An exposed phenylalanine marks the binding site on the target, a Stage 0 sporulation protein A homolog from Bacillota. It sits on a helix near the C-terminus, within a hydrophobic strip bordered by charged side chains. The binder is a 94-residue helical miniprotein. All structures and binding effects described here are computed, not measured.

Target sequence: MVYIAVCEDEQEHQERIEWYLKEYSAINCCDFEISFFSTAVDFWAHYQPESFCIVFLDIYLEEGNGIEIGKRLRNLGEDCQMVFITSSRDFAIEGFELKAQHYIIKPITKDKIFEALDRCLVVLSKELQVIRVPNGKLEVAVRLKDIIYVEVFNKISVIHTENEEIKTYLPLSQLENMLGGRPFLRCHRCSIINMNHVEDYTTTDFIMNNGDRVGITRSNSVAVRQKYLDFIFTKVRGEVSAKQ

Starting binder sequence: HNLTEGEKEAQRKQLLQLYEDFLAKVLASPKESAAYKGSFNRFMPLAQIVFGSAAVARFEEIYDVFKQAKTQEQVENIARLSKKFLRVLIKETQ

The phenylalanine is target F233, and the strip includes L229, I232, V236 and V240. Binder helix 3 covers the stretch from F233 to V240, while helix 4 runs from target E239 to a strand carrying D200 and Y201. Each step makes one or more substitutions in the current lead, initially the starting binder.

In step 1, the predicted effect of Q74F is weaker binding. Binder Q74, early in helix 4, rests against target E239 and hydrogen-bonds to its backbone. Phenylalanine cannot make that bond and meets target F96 instead, while binder Q68 and N77 lose their packing against target V240 and E239. The aromatic contact apparently does not make up for these losses.

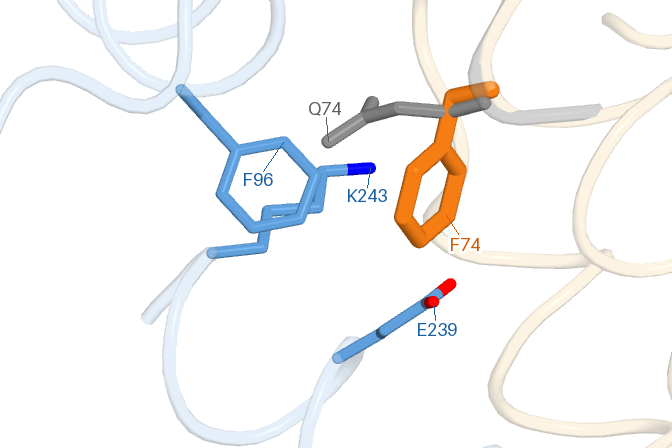
Q74F near target F96, E239 and K243, with the old binder laid onto the new pose, the old side chain gray, the new one orange and target residues blue. Dashes in these pictures mark polar contacts in a single prediction; only those that persist from model to model count as bonds in the text.

In step 2, L89K lowers predicted binding. Binder L89 on helix 4 lies against target L229, whereas lysine only grazes it. The hydrogen bond from binder K84 to target Y228 also disappears. A charged side chain seems a poor cover for this hydrophobic spot.

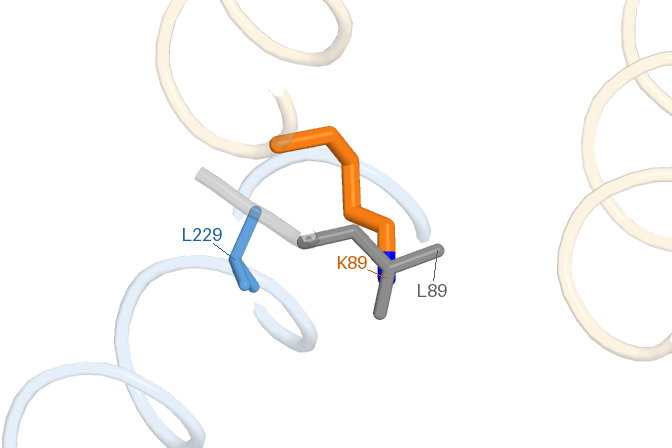
L89K beside target L229.

For this binder, the pairing of Q74N and F85V in step 3 is expected to hinder binding. Binder N74 keeps the bond to the target E239 backbone and adds one to its side chain. Further along helix 4, V85 touches target I232 but gives up the ring's contacts with L229 and F233. Reduced hydrophobic coverage is a plausible cause, although neither substitution is tested alone.

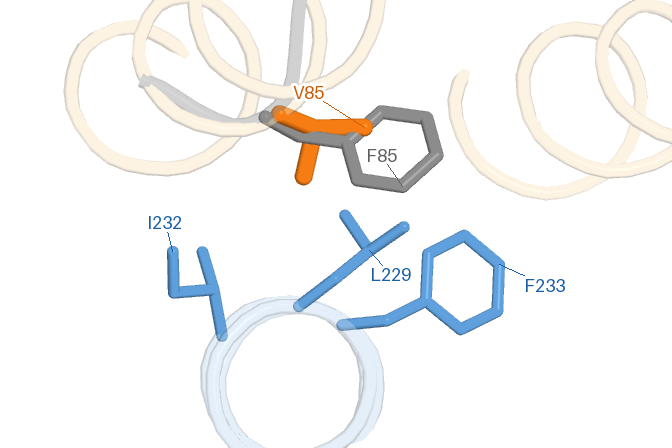
F85V with target L229, I232 and F233, the old binder superimposed on the new pose.

The modelled effect of V88R in step 4 is about neutral. Binder V88 on helix 4 sits among target Y201, L229 and I232. Arginine leaves I232, reaches Y228, forms a salt bridge with D200 and hydrogen-bonds to the E199 backbone. Binder F85 and L89 both lose target L229, however, which may cancel the polar gains. Valine stays in the current lead.

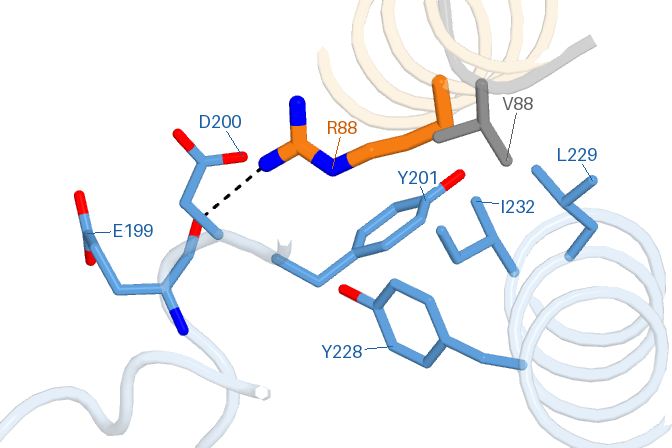
V88R among target E199, D200, Y201, Y228, L229 and I232.

With S82W in place in step 5, the binder is predicted to fall far short of the current lead. The small binder S82 on helix 4 only brushes target V236. The variant yields no reliable model of the complex, so its contacts cannot be read. One inference is that this position has no room for an indole ring.

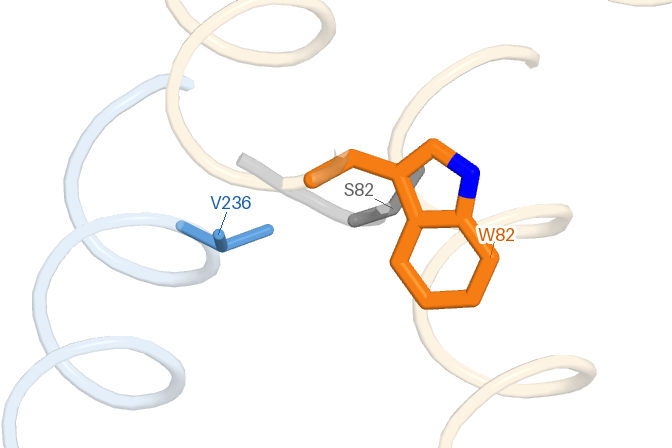
S82W beside target V236.

Step 6 assesses R58K with I78L, and the computed binding resembles that of the current lead. On binder helix 3, lysine retains the arginine's contact with target F233 but not its salt bridge to D230. On helix 4, leucine keeps target E239 and adds V236, while binder Q68 loses target V240. These conservative substitutions may each matter little or may offset each other, and neither is kept.

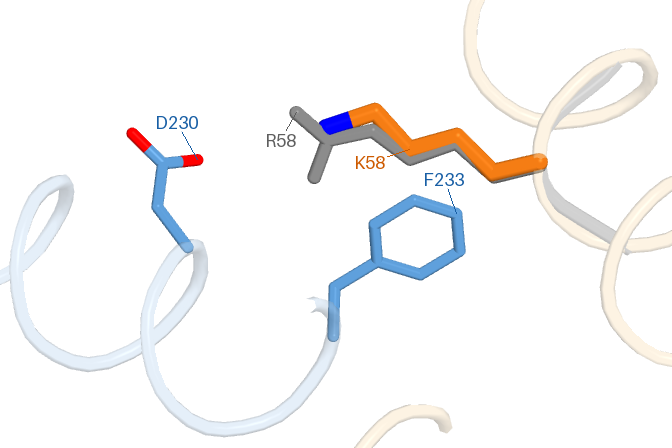
R58K with target D230 and F233, the old binder overlaid on the new pose.

In step 7, E92K is predicted to leave binding neither stronger nor weaker. Binder E92, at the end of helix 4, hydrogen-bonds to target Y201 and pairs with R225. Lysine trades both for a hydrogen bond to target Q226. Tolerance of a charge reversal suggests that the salt bridge is dispensable, though the current lead retains glutamate.

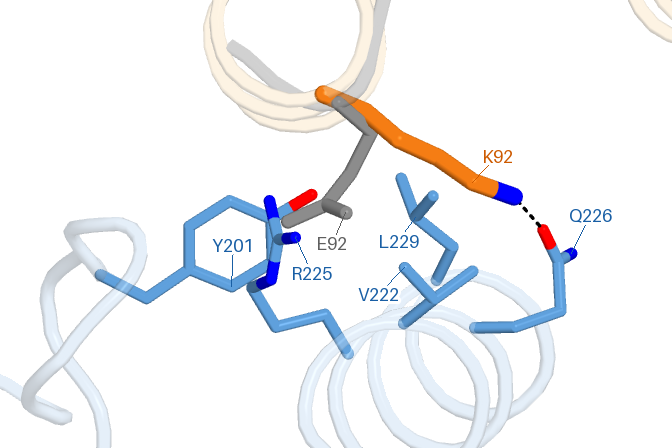
E92K near target Y201, V222, R225, Q226 and L229, the old binder superimposed on the new pose.

In step 8, F85Y raises predicted binding, and this variant becomes the current lead. Binder F85 lies against target L229 and F233, and tyrosine keeps both while also touching I232. Elsewhere, binder T71 meets target F96. An aromatic ring appears to suit the middle of the strip, but the added hydroxyl makes no hydrogen bond to the target, so the source of its advantage is uncertain.

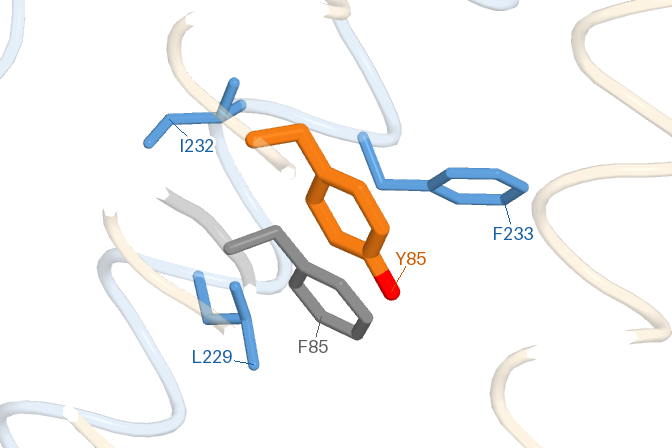
F85Y with target L229, I232 and F233.

K91Y, in step 9, is expected to hinder binding. Binder K91 on helix 4 forms a salt bridge with target D200 and a hydrogen bond to the Y201 backbone. Tyrosine rests against target Y201 and T203 but makes neither polar link, and binder R58 also loses its salt bridge to target D230. The acidic strand probably suits a flexible cation better than a ring.

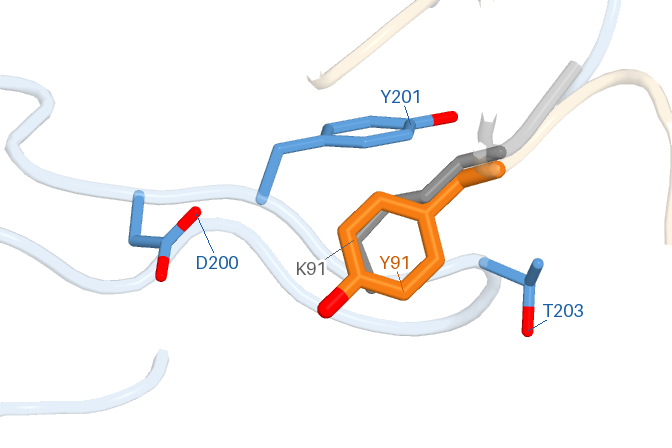
K91Y near target D200, Y201 and T203.

The modelled effect of I78Y with K91I in step 10 is strongly detrimental. Binder I78 is in contact with target E239, whereas tyrosine only skims V236, E239 and V240, and nearby binder V65, Q68 and Q74 all lose contacts. Binder I91 still touches target Y201 but lacks the lysine's polar links. Both ends of helix 4 seem to loosen, although the share of each substitution is unknown.

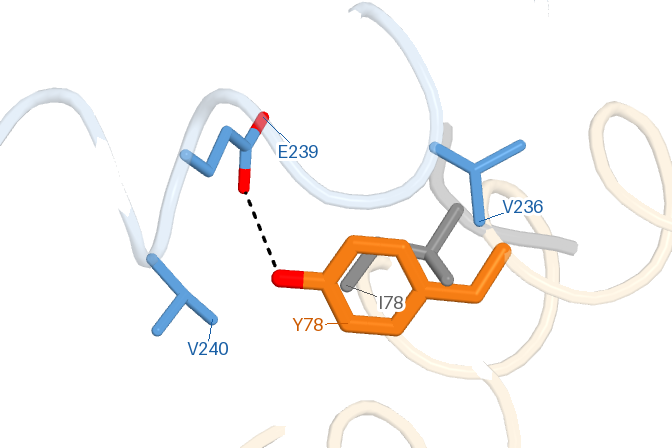
I78Y beside target V236, E239 and V240.

With E73W in place in step 11, the binder roughly matches the current lead in predicted binding. Binder E73, near the start of helix 4, leans on target K99, while tryptophan makes only glancing contact with target F96 and E239. The large ring apparently finds little surface to bury, and it is not carried forward.

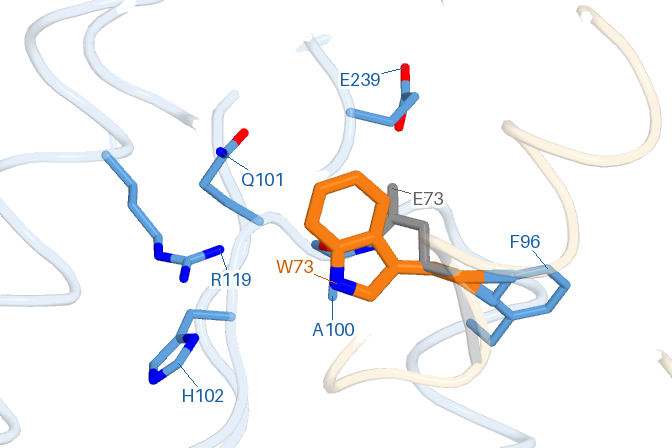
E73W near target F96, A100, Q101, H102, R119 and E239, the old binder overlaid on the new pose.

Step 12 assesses E61K, and the binder is computed to perform like the current lead, which stays unchanged. Binder E61 on helix 3 touches target F233 and forms a salt bridge with R237. Lysine keeps only the F233 contact. The aliphatic stem of either side chain may be enough here, with the ion pair contributing little.

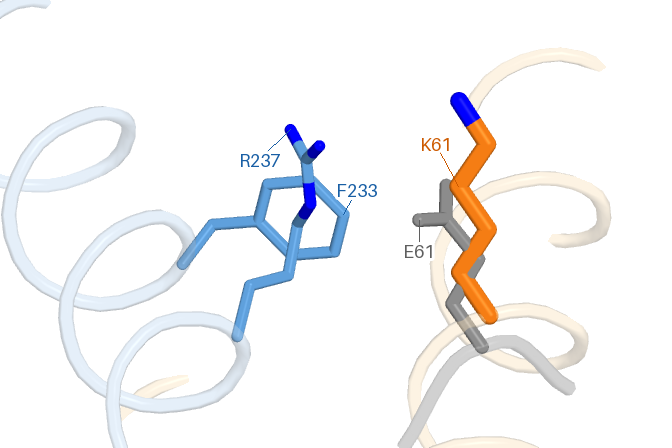
E61K with target F233 and R237.

In step 13, the predicted effect of F51L with E73K is stronger binding, and both enter the current lead. Binder position 51, on helix 2, has no persistent target contact before or after. Position 73 loses its contact with target K99 and gains no stable partner in this model. Binder K84 picks up target E199 but loses its bond to Y228, and binder V88 and K91 shed some packing. These contacts do not explain the gain, and neither substitution can be credited alone.

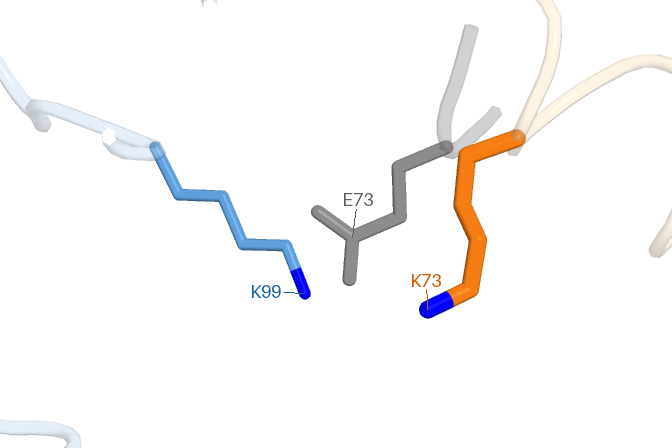
E73K beside target K99.

In step 14, T71S with Y85F lowers predicted binding. Binder T71, in a loop, has no lasting target contact in the current lead, whereas serine touches target F96. Binder F85 meets target L229, I232 and F233 just as tyrosine does, so the contacts offer little explanation. The result agrees with the preference for tyrosine in step 8, although T71S may contribute.

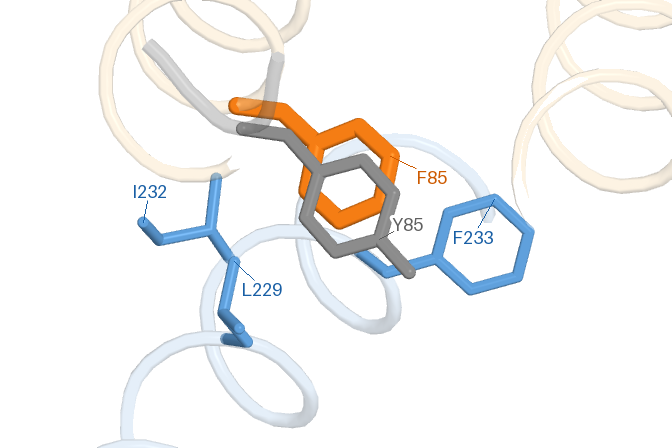
Y85F with target L229, I232 and F233.

For this binder, V88L in step 15 is expected to help binding, and it joins the current lead. Leucine preserves the valine's contacts with target Y201 and L229 and extends to Y228. Binder K84 gains hydrogen bonds to target Y228 and the E199 backbone, and binder K73 pairs with target E50. Leucine plausibly fills the space between the target's strand and helix better, without the loss of neighboring packing seen with arginine.

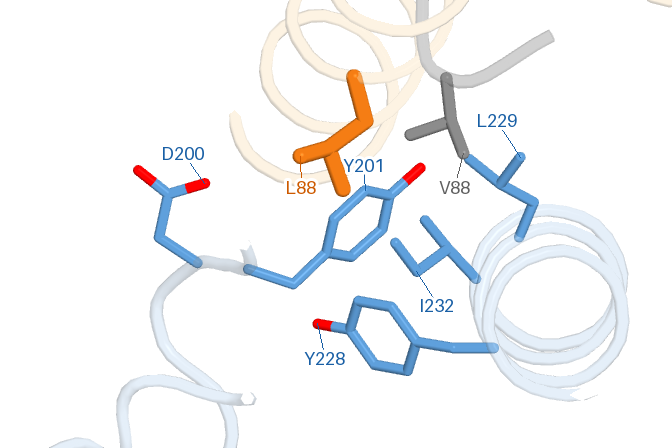
V88L among target D200, Y201, Y228, L229 and I232.

The modelled effect of E92Y in step 16 is about neutral, so glutamate stays. Tyrosine gives up the bond to target Y201 and the salt bridge to R225. It instead lies across target V222, R225, Q226 and L229, hydrogen-bonding to Q226 and the V222 backbone. Binder K73 and K84 each lose a polar link. As with lysine, this position seems to exchange partners without net benefit.

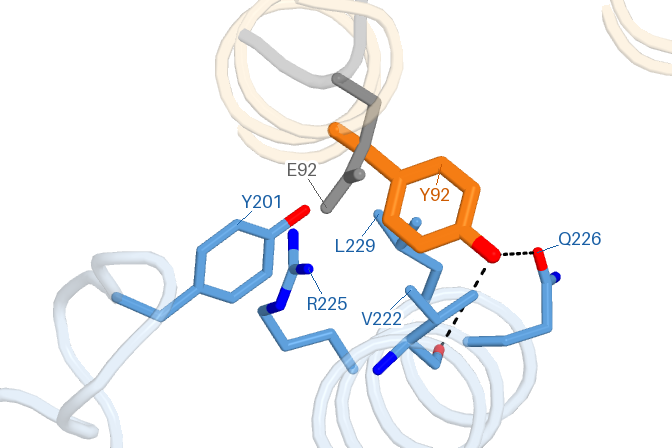
E92Y near target Y201, V222, R225, Q226 and L229.

With Q72S in place in step 17, the binder is predicted to be on a par with the current lead. Binder Q72, at the start of helix 4, scarcely reaches target N75, and serine has no regular partner. The links from binder K73 to target E50 and from binder K84 to the target E199 backbone disappear, suggesting that neither is essential. The substitution is not kept.

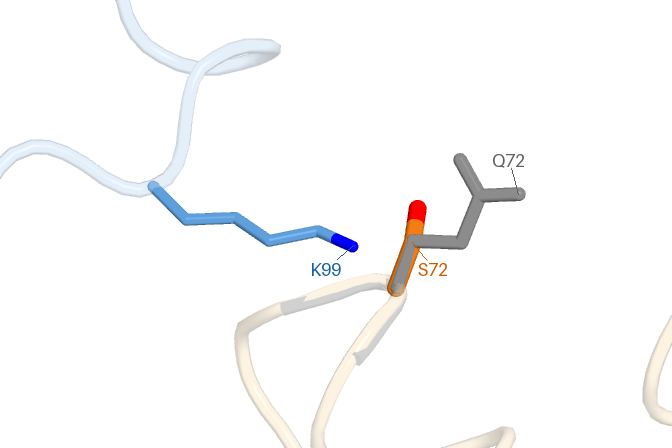
Q72S with target K99, the old binder superimposed on the new pose.

The best design overall is that of step 15, which carries F51L, E73K, F85Y and V88L. Its predicted binding is far better than that of the starting binder, and its interface is modelled with confidence.

Final binder sequence: HNLTEGEKEAQRKQLLQLYEDFLAKVLASPKESAAYKGSFNRFMPLAQIVLGSAAVARFEEIYDVFKQAKTQKQVENIARLSKKYLRLLIKETQ

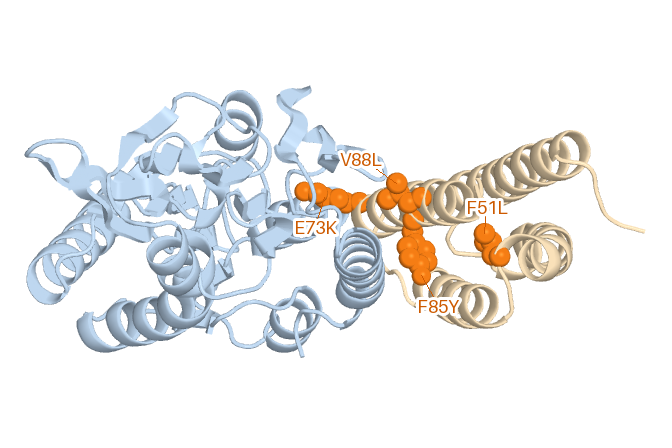
The whole final complex, with the target pale blue, the binder pale orange and the side chains that differ from the start as orange spheres.

The predictions favor a binder that covers the target's hydrophobic strip closely with helix 4. That means tyrosine at binder position 85 against target L229, I232 and F233, leucine at 88 between target Y201, Y228 and L229, and a hydrophobic residue such as leucine at 89. Binder I62, V65 and L81 extend the cover around target V236, though they are not varied here. Polar anchors are favored on either side: a hydrogen-bond donor such as glutamine at 74 for the target E239 backbone, and lysine at 91 for target D200 and the Y201 backbone. Binder L51 and K73 are favored as a pair, for reasons that remain unclear.

Binder positions 58, 61, 72 and 92 tolerate the alternatives tried, so their peripheral contacts appear less important. The predictions disfavor a bulky ring at 82, a positive charge at 89 and aromatic replacements for either anchor. Valine at 85, tyrosine at 78 and isoleucine at 91 also look best avoided, although each is seen only alongside another substitution.